# Substitutions in a nanobody designed against parrot profilin

The target was profilin from Psittacidae.

Target sequence: MDYWKQYINSILVDRIVEDVAIVGLSDNKCVWAAKPGGLLAAISPQEVGLITGQDRKMFLLTGITIAGKKCSVIRDNLLVDEDNVMDVRSKGNDSRSICIGKTPRALIFLMGKKGVHGGALNQKVHDMIVGMKV

Starting nanobody, numbered sequentially along the chain: EVQLVESGGGLVQAGGSLRLSCAASGFTVSRFTMIWYRQAPGKQRVVVASISSSGNIGYSNSVKGRFTISRDNAKNTVYLQMNSLKPEDTAVYYCARINVRLPKVEWHWGQGTQVTVSS

Predicted complex (target, then binder):
């Protein structure tokens, strides 16, 4: 049984979730699991490196790129131990909230369905982070 | 040792109701994501419903509005209330605990309970 596939499917049954990816923070920074055919499956190692970088001020000015999609940064606590979450919003006609969570070994990327506010998505990412530590 | 024991399955006519129970031991259900899966004959096991440690609930599209997942933390038990049952709901229903220990995902499964819906 593909346990990663079943885990991804269990996240996708949540009504607020459009897309999900789990990306390793190892040397190659590759996608460990994602929704098949979803945008987040295309996240690159270069994007992961930039998102986890120490230069955080530029994100608030210029935004970031996730799987080639330009995003505005709403709030960045990704490297703040008491939060470990970064809230962004994709630009363009079909704008979506995306929440990024950090654990020691991986990033969680969660994209909301149309009209889903970042706060609900943020709470789910925090729940997922807690579930990965036990 | 982690154990999950499903019960409450049976034969029911279409339109009827069943309540499944998943009694857990060896861990506290409220600290994990608990999931109901089902496996129809010849098919892969698919997600039916989930409840997270914080109480966030999800349902597959095929059961939304008909099934309700809940938990009773005092009894360390997860439930699946199944209403308006259809022949397509016929399957073995499994309760599972997910434990994500990167880079692995660990699962504990019950033995399952058979639900058969006749027309």
């Amino acid at each position: 049984m593909d346990y990663w596939k079943q885990y991804i499917n269990s996240i996708l049954v949540d009504r607020i979730v459009e897309d999900v990816a789990i990306v390793g923070l190892s040397d190659n920074k590759c996608v460990w699991a994602a929704k098949p055919g979803g945008l987040l499956a295309a996240i690159s190692p270069q994007e992961v490196g930039l998102i986890t970088g120490q230069d955080r001020k530029m994100f608030l000015l210029t935004g970031i790129t996730i799987a080639g999609k330009k995003c505005s940064v709403i709030r960045d606590n990704l490297l703040v131990d008491e939060d470990n979450v970064m809230d962004v919003r994709s630009k363009g006609n079909d704008s979506r909230s995306i929440c990024i969570g950090k654990t020691p070994r991986a990033l969680i990327f969660l994209m909301g369905k149309k009209g889903v506010h970042g706060g609900a998505l943020n709470q789910k990412v925090h729940d997922m982070i807690v579930g990965m530590k036990v | 040792e982690v154990q999950l024991v499903e019960s409450g399955g049976g034969l029911v006519q279409a339109g009827g109701s069943l309540r499944l129970s998943c009694a857990a031991s060896g861990f506290t259900v409220s600290r994990f994501t608990m999931i109901w899966y089902r496996q129809a004959p010849g098919k892969q096991r698919v997600v039916v419903a989930s409840i997270s440690s914080s109480g966030n609930i999800g349902y597959s599209n095929s059961v939304k509005g008909r099934f309700t997942i809940s938990r009773d933390n005092a009894k360390n038990t997860v439930y699946l209330q199944m209403n308006s049952l259809k022949p397509e709901d016929t399957a073995v229903y499994y309760c599972a605990r997910i434990n994500v220990r990167l880079p692995k995902v660990e699962w504990h499964w019950g033995q399952g309970t058979q639900v058969t819906v006749s027309s």

All structures here were modeled, and the binding outcomes were predicted from them rather than measured.

## N99Y

The first variant put tyrosine at CDR3 residue N99, which had only grazed target V134. Predicted binding was about the same, so the starting design remained the parent. The ring rested against target K133, and binder S52 picked up target D127, but neither contact brought a clear benefit.

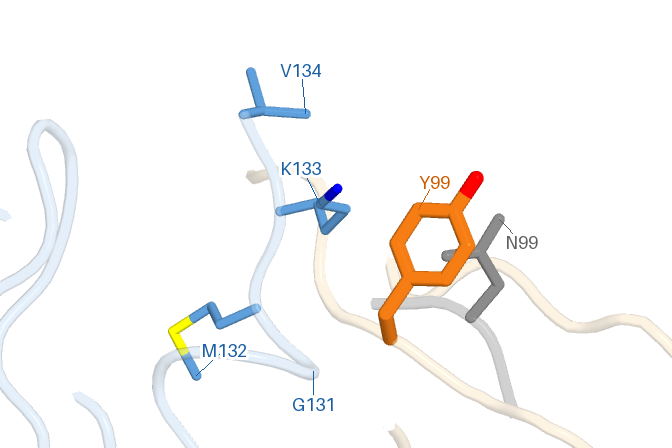
N99Y near target K133 and V134, with the old side chain gray, the new one orange and target residues blue. Throughout, dashed lines are the polar contacts of just the one model drawn; the text counts only contacts that most of the models share.

## N56R+V100F

N56 in CDR2 had made marginal contact with target D14, K124 and D127, while V100 in CDR3 lay against target Y7 and M132. The double substitution ranked far higher and became the parent.

R56 formed a salt bridge with target D14 and leaned on target I16 and K124. F100 kept the valine's partners and also reached target W4 and G131. Elsewhere, binder Y37 and W107 gained hydrogen bonds to the target backbone. Charge pairing and fuller hydrophobic packing were both plausible contributors, though neither substitution was tested alone.

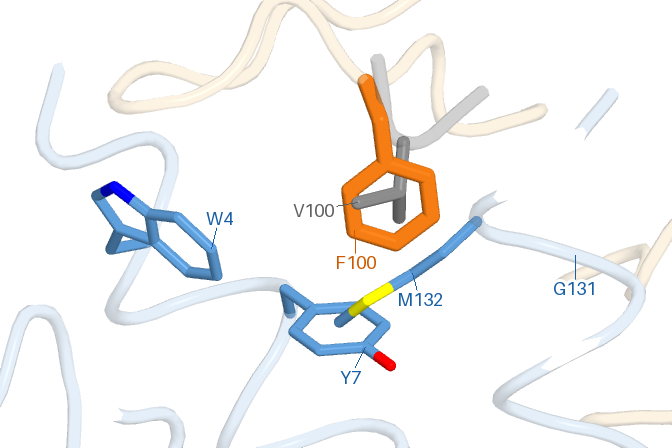
V100F with target W4, Y7, G131 and M132.

## L102Y

CDR3 residue L102 had nestled against target W4, W32 and R105, with its backbone hydrogen-bonded to that arginine. Tyrosine came out behind in the prediction and was dropped. It kept those neighbors and added packing and a hydrogen bond with target M132, but the bond to target R105 disappeared. The larger ring may have displaced the loop.

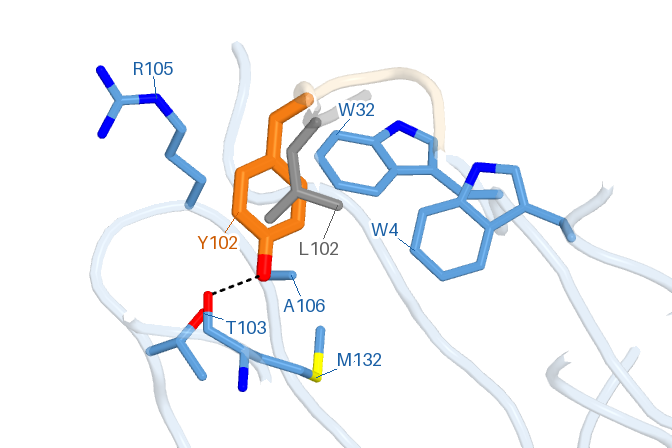
L102Y among target W4, W32, R105 and M132.

## S54K

In CDR2, S54 had been hydrogen-bonded to target D127. Lysine ranked level with the parent and was not kept. It lay along target D127 and V130 without forming a salt bridge, while binder S52, R56 and Y59 each gave up an interaction. Gains and losses may have canceled.

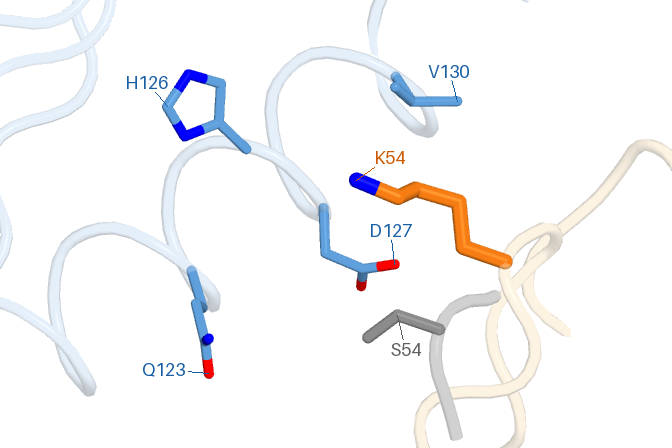
S54K beside target D127 and V130.

## G58A

This substitution added a methyl group to CDR2 residue G58, which had brushed target V13 and D14. The variant outperformed the parent in silico and was carried forward.

A58 settled against target D14, although other interactions were lost, including the backbone hydrogen bond between binder Y59 and target V13. Alanine may have filled a small gap or steadied a backbone that glycine left flexible.

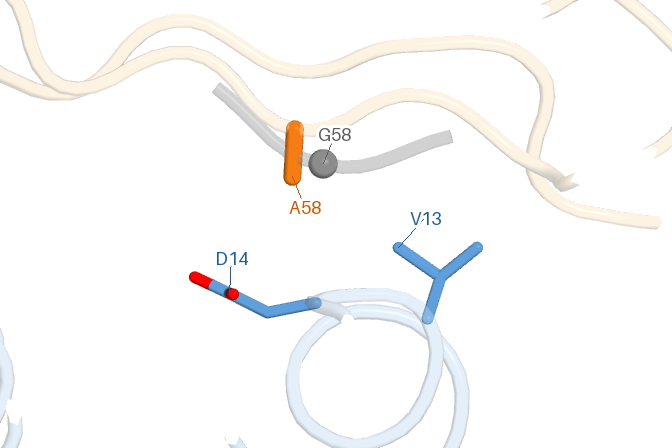
G58A next to target V13 and D14.

## K104R

K104 in CDR3 had made only glancing contact with target W4. Arginine left the prediction essentially unchanged, and lysine stayed. The new side chain engaged that tryptophan just as lightly, consistent with a conservative swap at a peripheral position.

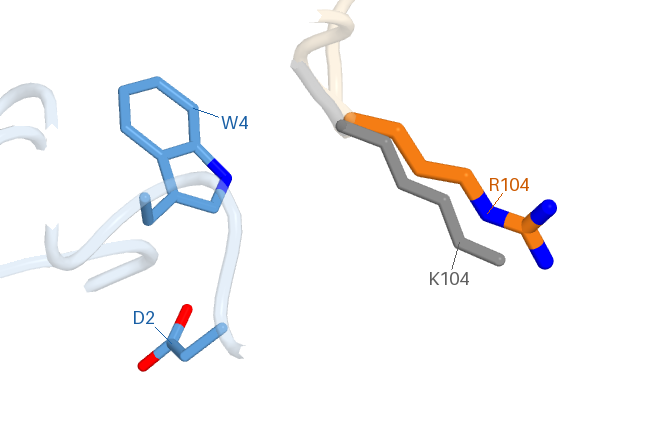
K104R with target D2 and W4.

## Y59H

In this parent, CDR2 residue Y59 only skimmed target V13. Histidine ranked about the same and was not adopted. Its contact was equally faint, suggesting that the interface depended little on this ring.

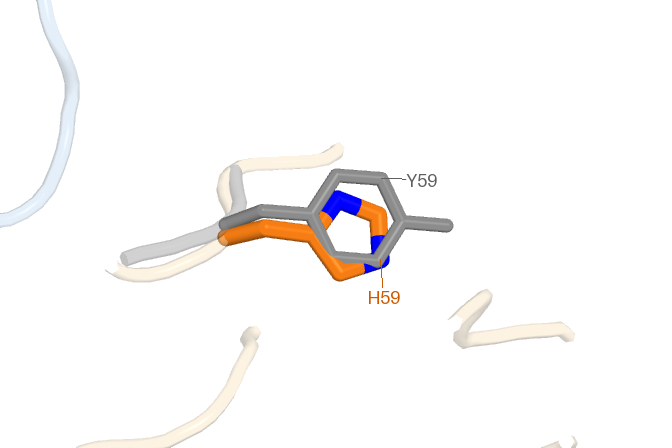
Y59H, with no target residue near enough to draw.

## I98V+P103R

Both substitutions fell in CDR3. I98 had rested on target Y7, while P103 sat against target W32 and made a backbone hydrogen bond to target W4. Predicted binding was far weaker, so the parent stood.

Both new residues preserved those interactions, but neighboring binder L102 lost its hold on target W4 and W32. Removing proline's backbone constraint may have loosened the loop, although the paired change could not establish which substitution was responsible.

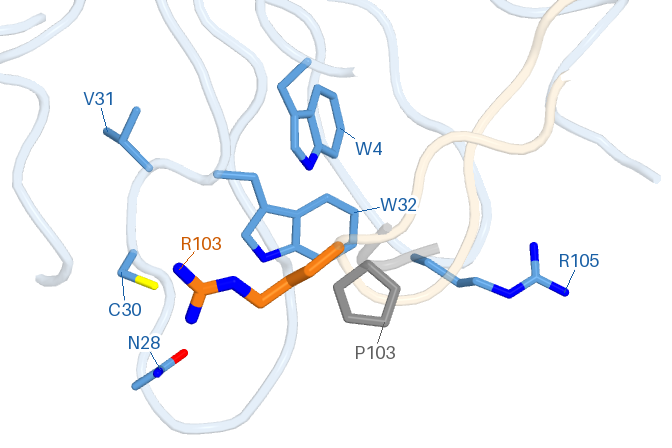
P103R near target W4, W32 and R105.

## V105L

The binder's V105, in CDR3, had contacted target Y3 and W4. With leucine there, the variant ranked lower and was set aside. L105 additionally reached target Y7, but binder F100 lost target W4 and binder Y37 lost its packing against target Q6. The longer side chain probably crowded an already occupied patch.

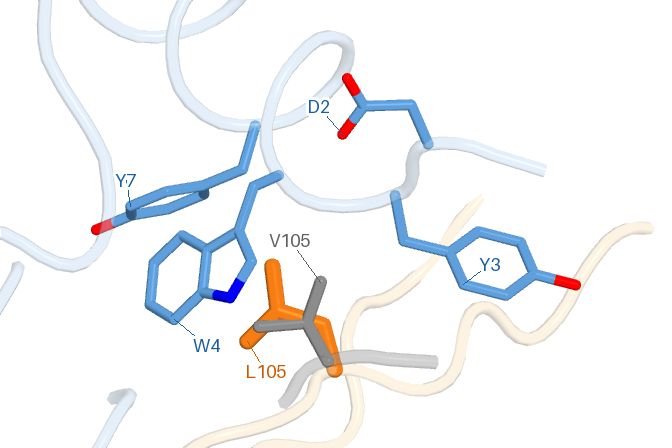
V105L with target Y3, W4 and Y7.

## Y59F

This variant removed the hydroxyl from binder Y59, still only loosely in contact with target V13. It came out even in the prediction, and tyrosine was retained. Phenylalanine made the same slight contact, which together with the histidine result suggested that the hydroxyl was dispensable.

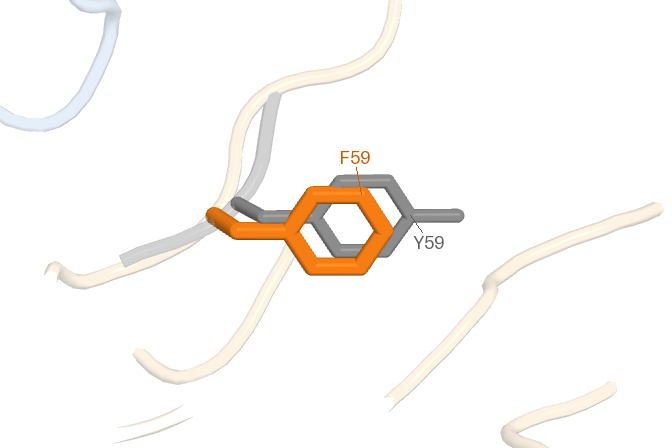
Y59F, with no target residue within drawing range.

## F100L+L102D

Binder F100 had covered target W4, Y7, G131 and M132, while binder L102 met target W4, W32 and R105. The variant was expected to be a much weaker binder and was discarded.

The complex could not be modeled reliably, so new contacts could not be assigned. Shrinking the aromatic residue and placing a carboxylate beside tryptophans could each have been costly, even with target R105 nearby.

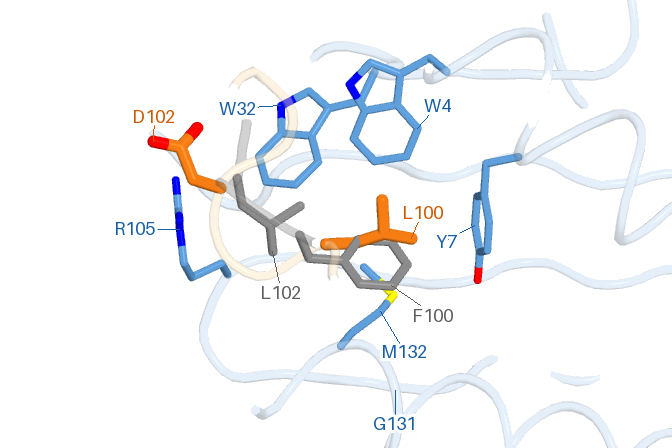
F100L+L102D with target W4, Y7, W32, R105 and M132.

## P103F

Here binder P103, the partner of target W32 and W4, was changed alone to phenylalanine. The variant underperformed badly in silico and was not kept. Its placement on the target was too uncertain to interpret. Both variants lacking this proline had fallen far behind, supporting the idea that it shaped the loop.

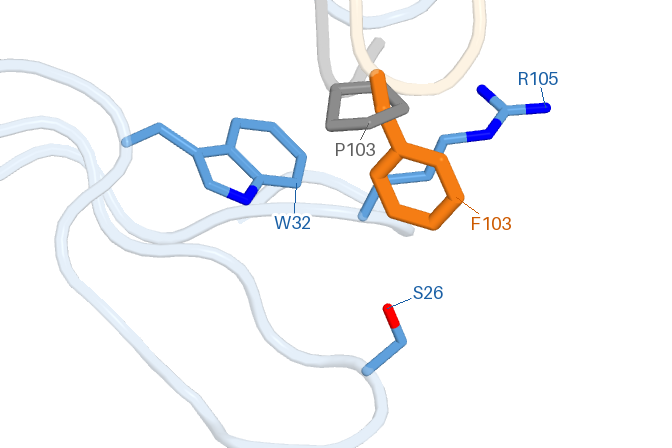
P103F near target S26, W32 and R105.

## E106P

Proline replaced CDR3 residue E106, which had no consistent contact with the target. The variant ranked far lower, leaving the parent in place. No dependable binding geometry emerged. Since proline restricts the backbone and lacks an amide hydrogen, it may have distorted the stretch presenting binder V105 and W107.

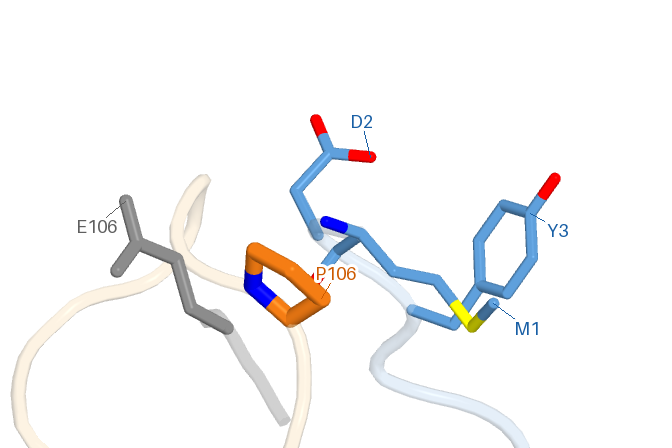
E106P overlaid on the parent's pose, near target M1, D2 and Y3.

## I98P

Proline next replaced binder I98, which lay against target Y7 near the base of CDR3. Predicted binding was stronger, and this variant became the parent.

P98 maintained that contact, and framework residue W109 gained one with target Q6. The ring may have favored a loop conformation suited to the target, as the contacts themselves changed little.

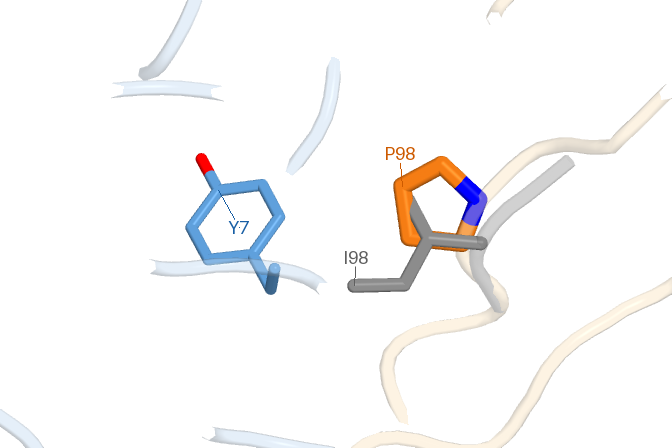
I98P beside target Y7.

## S53I

CDR2 residue S53 had been at the fringe of target D127 and V130. Isoleucine made no appreciable difference to the ranking and was left out. It made firmer contact with target V130, but perhaps buried too little surface to matter.

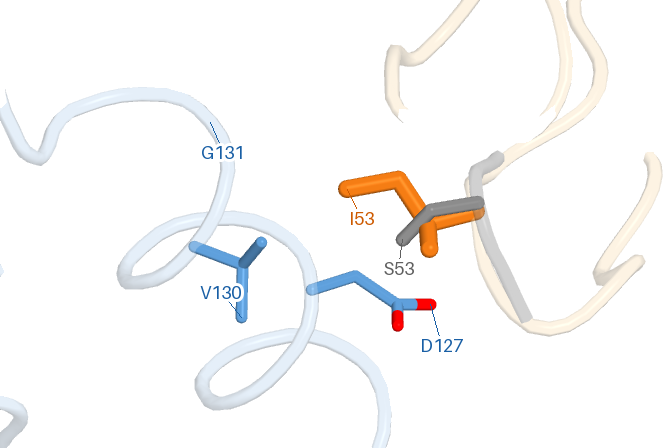
S53I with target D127, V130 and G131.

## F100I+V105F

This pair moved an aromatic ring within CDR3. Binder F100 had spanned target W4, Y7, G131 and M132, and binder V105 had touched target Y3 and W4. The variant came out far behind in the prediction and was rejected.

I100 retained only target Y7 and M132, while F105 added target Y7. Binder P103 lost its hydrogen bond to target W4, and binder L102 no longer lay against target R105. A gap at position 100, crowding at 105, or both could have unsettled the loop.

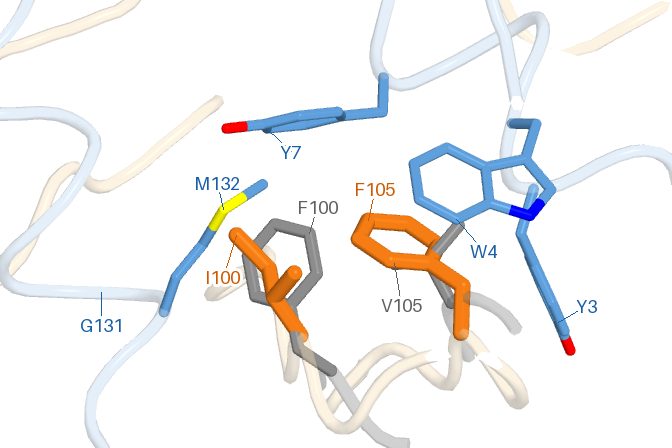
F100I+V105F among target Y3, W4, Y7, G131 and M132.

## N56R+G58A+I98P+V100F

The best design overall carried these four substitutions and was expected to be a far stronger binder than the start, with a confidently modeled interface.

Final sequence: EVQLVESGGGLVQAGGSLRLSCAASGFTVSRFTMIWYRQAPGKQRVVVASISSSGRIAYSNSVKGRFTISRDNAKNTVYLQMNSLKPEDTAVYYCARPNFRLPKVEWHWGQGTQVTVSS

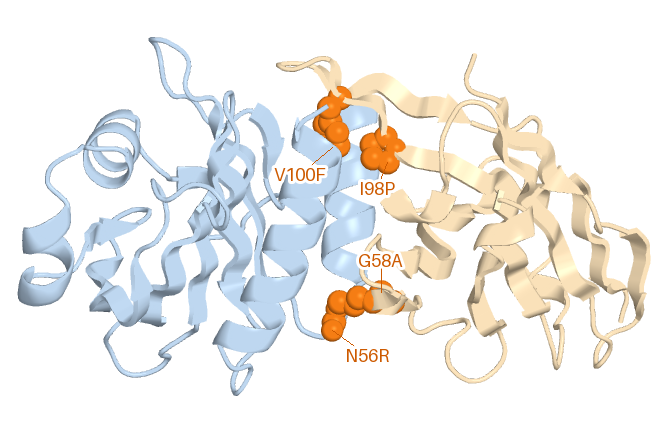
The final complex, with the target pale blue, the binder pale orange and side chains differing from the start as orange spheres.

## What the predictions favored

The predictions favored a hydrophobic CDR3 fitted around target Y3, W4, Y7, W32 and M132. On the binder, that meant an aromatic ring at 100, leucine at 102, compact valine at 105 and prolines at 98 and 103. Binder W107 and framework Y37 and V47 also engaged the target's N-terminal helix, though they were never varied.

In CDR2, the preferred combination was arginine at 56 and alanine at 58, both meeting target D14, with serines 52 and 54 hydrogen-bonding to target D127. The substitutions tried at binder positions 53, 54, 59, 99 and 104 made little difference.

The predictions argued against extra bulk at binder positions 102 and 105, replacing P103, and introducing proline at 106. Smaller aliphatic residues at 100 and aspartate at 102 also looked unfavorable, although that evidence came only from paired substitutions.